The binder covered a mostly helical patch on a carrier domain-containing protein from Caenispirillum salinarum, where nonpolar side chains lay among arginines and acidic residues. The starting design, a 72-residue minibinder, met this surface with its second and third helices. All structures and outcomes described here were predicted by computation, and none was measured.

Target sequence: MTTTAATDLRAAVIDELRALTPETDPADIPEDADIREALDFDSMDVLNFVTGLSKRLNVDIPERDVPEVLTIAGAVAYLTEASG

Starting binder sequence: SPELEERLRKLSDRELDRRFWRLIDRLRDLDRRARAADGAERERIEREISEVMRQIYAIADERRERRRAAAQ

Co-folded model of the target and the binder:
């Protein structure tokens, strides 16, 4: 159950990042890399990412939780907890 | 607050971005301290958290306003 759910969440995270970065494939960065550095994201890119995830997955991600979703692994872990 | 909005309007996109991340860092610290506090101390920290959140929202609104204006 958690393995399949985590794989689906990872795909969703990658898809939302991909929509915001046409030059770098997010699937190619380490899961623990800071997306701000690895994808050259500013605060608006991160906010758009969070908004995209929230709409796609029907999950609230308040601004205070933004630091937890600054890596692919962190975002997957956060969404796993929010979906459970 | 109208005064906050006016100050933010004078900042560049880069300055707004830097301030946003500084506020996020402060929020993480305040959350940690609130979890360790109780009574009046916790209430004081929670009020400061609310003020920080208000500023974060104001920065986000200003950035969205600029993006919308640039698209016209």
């Amino acid at each position: 159950m958690t393995t399949t759910a985590a794989t689906d969440l990872r795909a969703a995270v990658i898809d939302e990042l991909r929509a915001l970065t046409p030059e770098t494939d997010p699937a190619d960065i380490p899961e623990d890399a800071d997306i701000r550095e690895a994808l050259d994201f500013d605060s608006m890119d991160v906010l758009n990412f969070v908004t995209g995830l929230s709409k796609r997955l029907n999950v609230d991600i308040p601004e205070r939780d933004v630091p937890e979703v600054l890596t692919i692994a962190g975002a997957v872990a956060y969404l796993t907890e929010a979906s459970g | 607050s109208p005064e906050l909005e006016e100050r933010l309007r004078k900042l560049s996109d880069r300055e707004l971005d830097r301030r946003f991340w500084r506020l996020i860092d402060r929020l993480r610290d305040l959350d940690r301290r609130a979890r360790a506090a109780d009574g009046a101390e916790r209430e004081r920290i929670e009020r400061e958290i609310s003020e920080v959140m208000r500023q974060i929202y104001a920065i986000a609104d200003e950035r969205r306003e600029r993006r919308r204006a640039a698209a016209q």

Each candidate was made from the current lead, the best design up to that point, and compared with it. Substitutions always refer to the binder.

## Candidate 1: R64A

R64A ranked far lower than the starting design. This helix 3 arginine had only grazed target M44, yet without it the binder could not be placed with confidence. So faint a contact did not explain the drop.

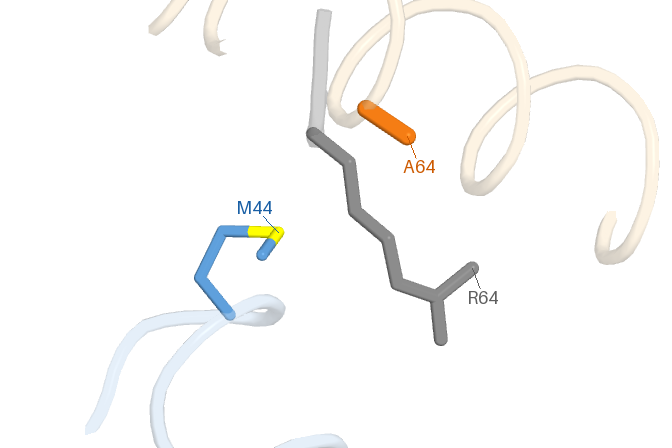
R64A beside target M44, with the old side chain in gray, the new one in orange and the target residue in blue. Throughout, dashed lines are the polar contacts of just the one model drawn; some don't hold up in repeat predictions, and the text doesn't count them.

## Candidate 2: L27Q/I49T/R63K

L27Q/I49T/R63K ranked lower and had no reliable pose. Binder L27 had rested against target R64, which binder I49 brushed. Binder R63 had formed a salt bridge with target D42, hydrogen-bonded to S43 and lain against M44. Lysine keeps the charge but lacks arginine's reach, one possible cost among the three substitutions.

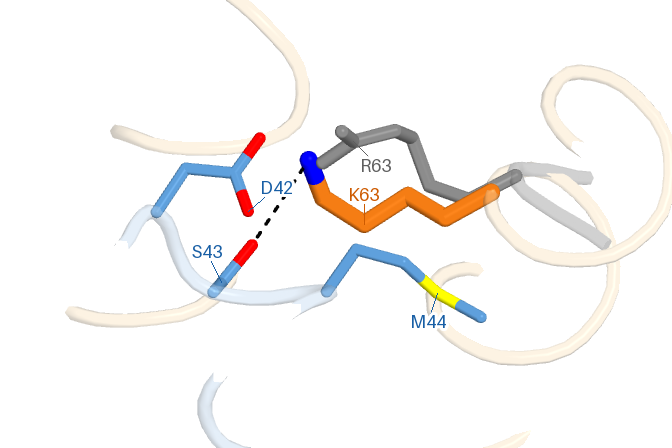
R63K with target D42, S43 and M44.

## Candidate 3: D17L/W21V/D31A

With D17L/W21V/D31A, all on helix 2, the design ranked far lower. Binder D17 had hydrogen-bonded to target S43, binder W21 had covered target R36, S43, V46, V66 and L70, and binder D31 had paired with target R64. The new placement was uncertain, and no single substitution could be blamed.

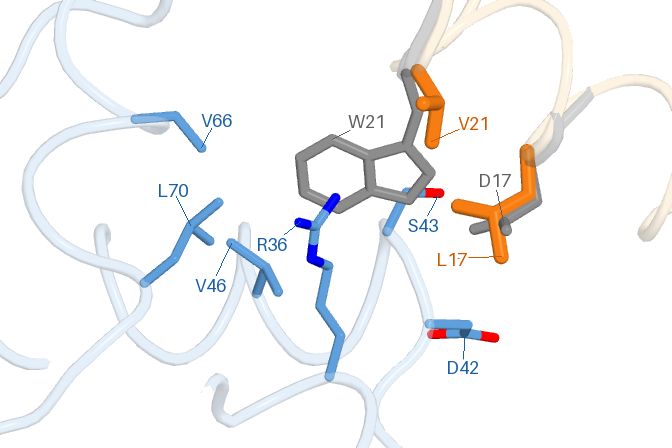
W21V and D17L laid onto the earlier pose, with target R36, D42, S43, V46, V66 and L70.

## Candidate 4: F20W/R28V/R63Q

F20W/R28V/R63Q ranked lower, and its binding arrangement was unresolved. On helix 2, F20 had pressed against target S43 and L47, and R28 against target P67. A bulkier ring, a shorter side chain or the loss of binder R63's charge beside target D42 could each have contributed.

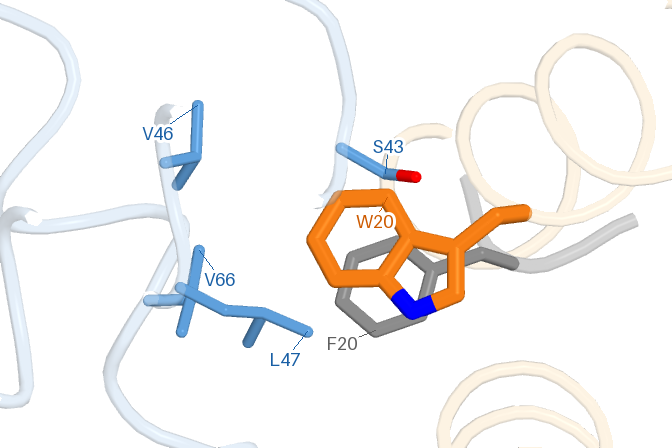
F20W with target S43, V46, L47 and V66.

## Candidate 5: D17S

On its own, D17S ranked far lower and gave no dependable pose. Although close to the like-charged target D42, the aspartate had hydrogen-bonded to both the backbone and side chain of target S43. Serine, shorter and neutral, probably could not maintain those bonds.

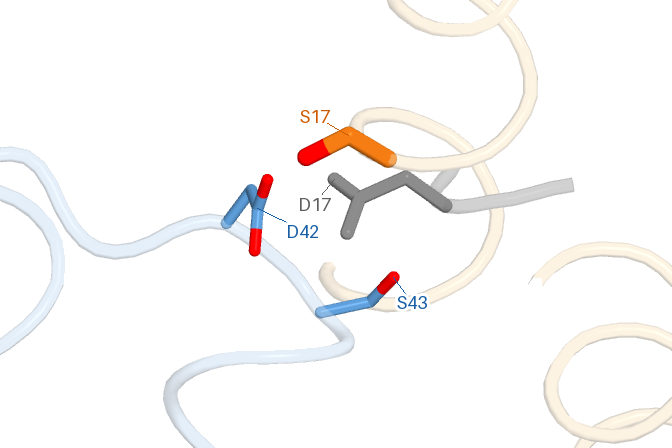
D17S with target D42 and S43.

## Candidate 6: L27A/Y57F/A60N

The L27A/Y57F/A60N candidate ranked far lower and could not be positioned reliably. It trimmed the leucine lying against target R64 and altered two helix 3 residues that had skimmed target E63 and L47. Lost packing or new crowding may have been responsible.

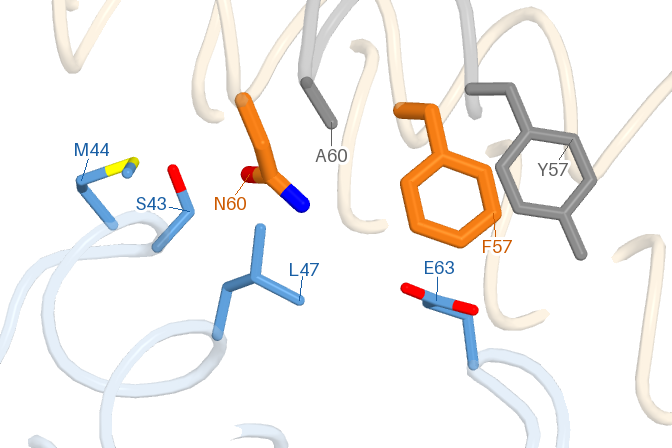
Y57F and A60N with target S43, M44, L47 and E63.

## Candidate 7: Y57M

Y57M ranked lower, leaving the starting design as the current lead. The helix 3 tyrosine had made only glancing contact with target E63, too little to explain why methionine left the pose in doubt.

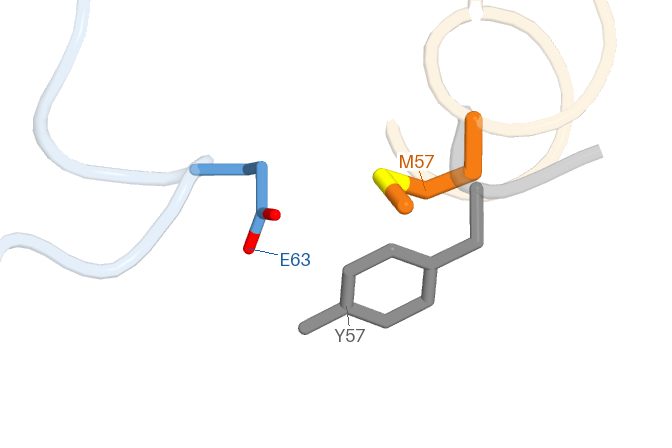
Y57M with target E63.

## Candidate 8: W21N

W21N ranked far higher and became the current lead. Tryptophan's broad packing gave way to a hydrogen bond from asparagine to target R36. Elsewhere, binder F20 reached target V46, while binder E46 formed a salt bridge with target R64 and binder I49 settled against it. Binder I56 and R63 lost their packing against target E63 and hydrogen bond to target S43, respectively. The smaller, polar residue may have let both helices seat better.

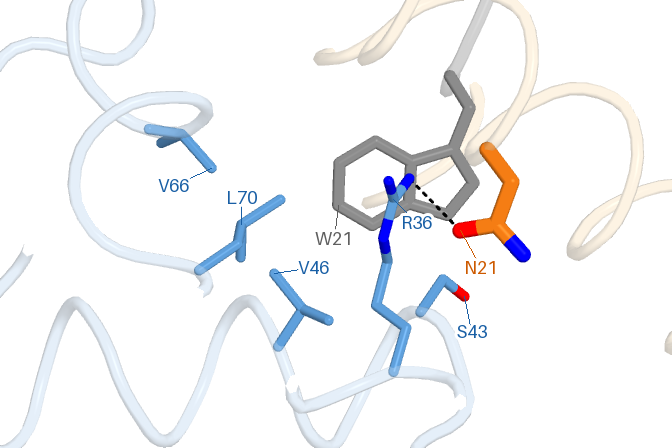
W21N with target R36, S43, V46, V66 and L70.

## Candidate 9: D25E/A34E/R64N

D25E/A34E/R64N ranked far lower than the new lead. Binder E25 preserved a salt bridge to target R36, binder E34 gained one to target R64, and binder position 64 still grazed target M44. However, the bridge from binder R35 to target E68 disappeared. This exchange did not readily account for so large a fall.

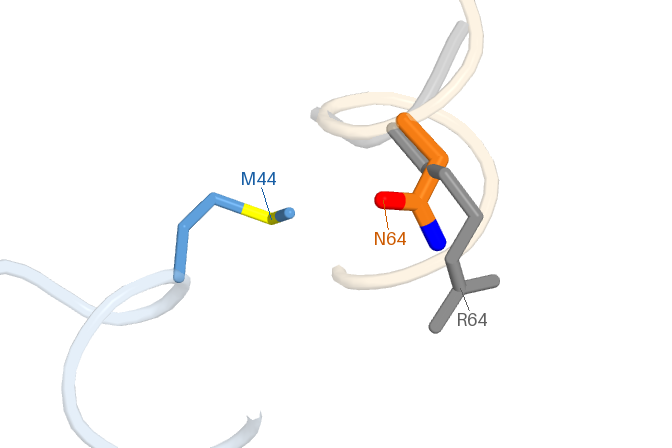
R64N with target M44.

## Candidate 10: A60D

A60D ranked far lower, and the binder adopted a different pose. The helix 3 alanine had lightly touched target L47, whereas the aspartate brushed target T51. A charge was plausibly hard to accommodate beside the nonpolar leucine.

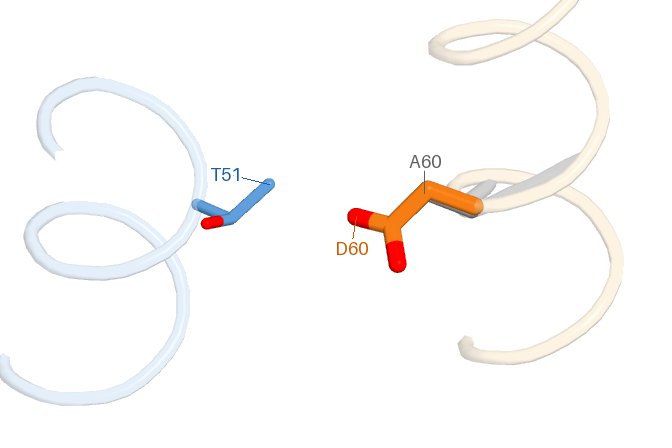
A60D with target T51, the old binder laid onto the new pose.

## Candidate 11: M53L

M53L ranked higher and was carried forward. On helix 3, methionine had packed against target R64, and leucine lay against both that residue and target E63. Its branched, less flexible shape may have better suited the carbon stems of these charged side chains.

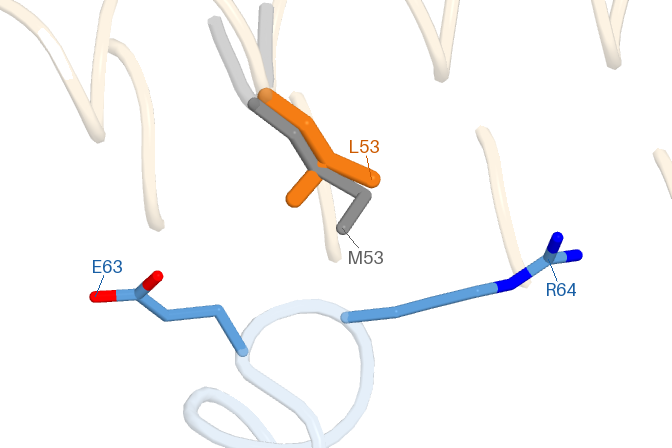
M53L with target E63 and R64.

## Candidate 12: D31N/Y57R/R64A

Together, D31N/Y57R/R64A ranked higher, and all three entered the current lead. Binder N31 traded a salt bridge with target R64 for hydrogen bonds to its backbone and side chain, and removed a negative charge near target E68. Binder R57 replaced packing against target E63 with a salt bridge, while binder A64 retained only faint contact with target M44. Better charge matching may have helped, though no substitution was isolated here. R64A had ranked far lower alone in the starting design, so its cost either depended on context or was outweighed.

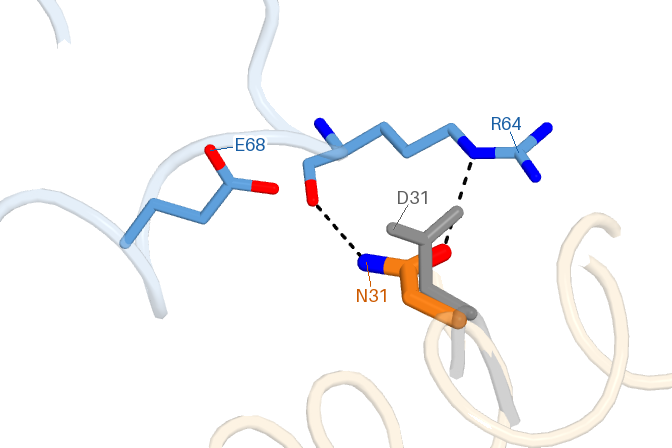
D31N with target R64 and E68.

## Candidate 13: D17E/R19L/I24W

The helix 2 set D17E/R19L/I24W ranked far lower. Binder E17 kept the hydrogen bonds to target S43, binder W24 still met target V66 and P67, and position 19 had no lasting contact either way. Yet binder F20 lost target V46, and binder R63 lost target D42 and M44. Added bulk may have pried these contacts apart.

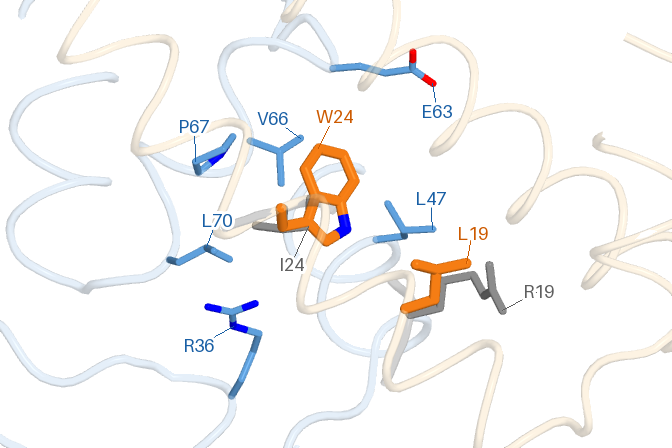
I24W and R19L with target R36, L47, E63, V66, P67 and L70.

## Candidate 14: L27F

L27F ranked far lower, with no trustworthy placement. The helix 2 leucine had nestled against target R64 and P67, where a larger, rigid ring probably did not fit.

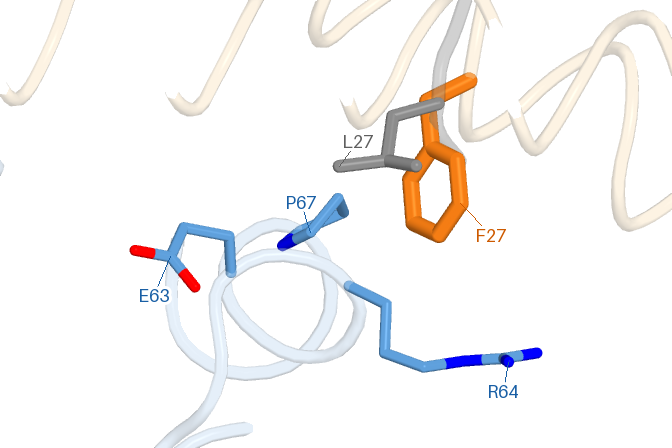
L27F with target E63, R64 and P67.

## Candidate 15: D25E/I56H/R63A

Combining D25E/I56H/R63A gave a design that ranked lower. Binder E25 still paired with target R36, and binder H56 remained marginal. Binder A63 kept contact with target M44 but gave up the salt bridge to target D42, a possible cost. Binder N21 also lost its backbone hydrogen bond to target R36, and binder I24 shifted from target V66 to L70. Added contacts with target P67 and M44 evidently did not compensate.

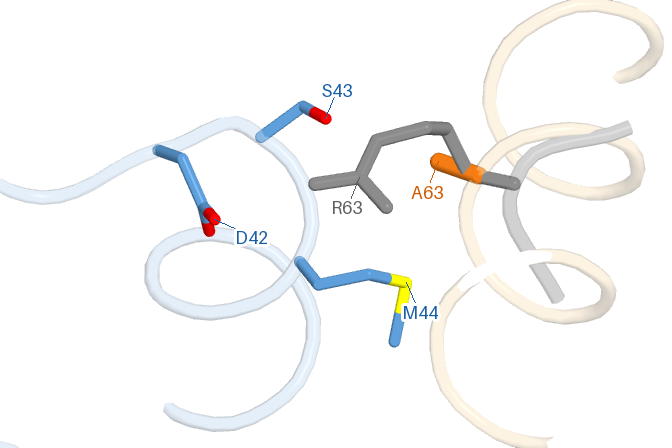
R63A with target D42, S43 and M44.

## Candidate 16: R28A

R28A ranked about level with the current lead and was not kept. Alanine still lay against target P67 and removed a positive charge near target R36, but binder R35 lost its salt bridge to target E68. These effects may have cancelled.

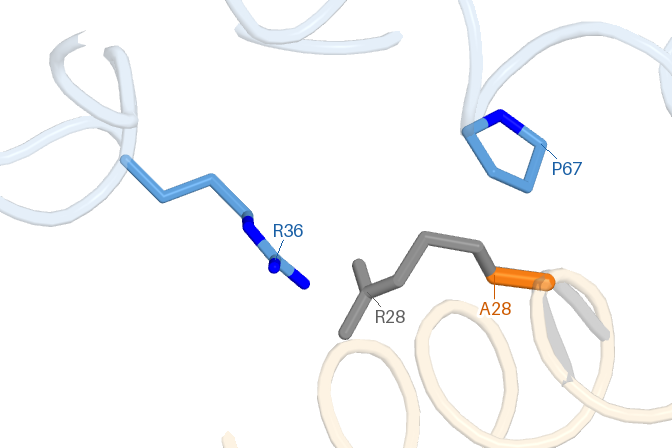
R28A with target R36 and P67.

## Candidate 17: A60S

The ranking was essentially unchanged by A60S, and alanine was retained. Both residues just reached target L47, suggesting room for a small, neutral side chain.

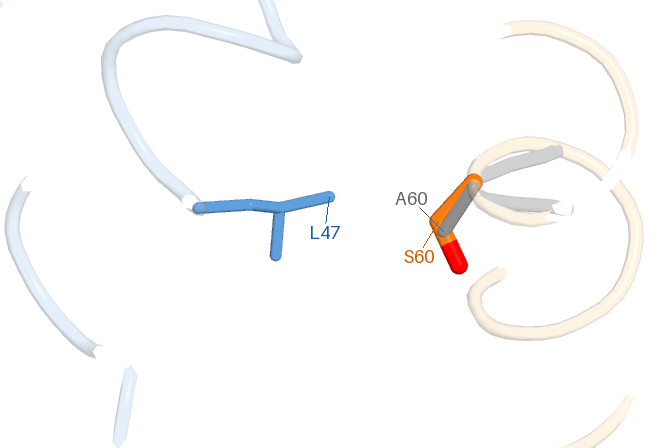
A60S with target L47.

## Candidate 18: N21Q/I49N/A60D

N21Q/I49N/A60D ranked far lower and yielded no convincing pose. It lengthened the residue hydrogen-bonded to target R36 and put a polar group where isoleucine had packed against target R64. Because A60D had already ranked far lower alone, the other substitutions could not be judged.

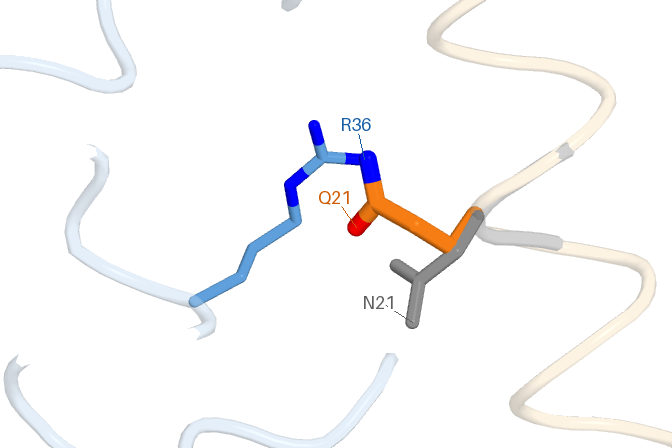
N21Q laid onto the earlier pose, with target R36.

## The resulting design

Candidate 12 was the best overall. Carrying W21N/D31N/M53L/Y57R/R64A, it ranked far higher than the start and had a confidently predicted interface.

Final binder sequence: SPELEERLRKLSDRELDRRFNRLIDRLRDLNRRARAADGAERERIEREISEVLRQIRAIADERAERRRAAAQ

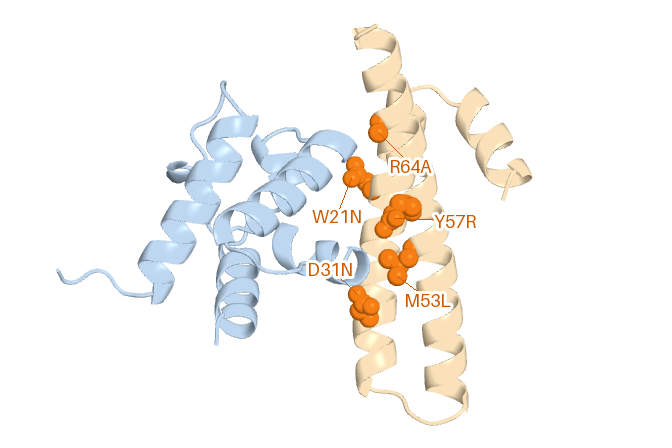
The whole final complex, with the target in pale blue, the binder in pale orange and side chains that differ from the start as orange spheres.

The predictions favored a binder with moderately sized nonpolar residues surrounded by well-matched polar ones. On helix 2, F20, I24 and L27 covered the target patch around V46, L47, V66 and P67, while I49 and L53 on helix 3 lay against target R64. Around them, the preferred design had aspartate at 17 to hydrogen-bond with target S43, and asparagines at 21 and 31 for target R36 and R64. Binder D25 and E46 paired with those two arginines, and binder R35, R57 and R63 with target E68, E63 and D42, respectively.

Single substitutions gave the clearest support to binder D17, N21, L27 and L53, and to a small, neutral residue at 60. The predictions argued against serine at 17, large aromatic rings at 21 or 27, and aspartate at 60. More tentatively, since the evidence came from combined substitutions, they also disfavored enlarging binder I24 or replacing binder R63.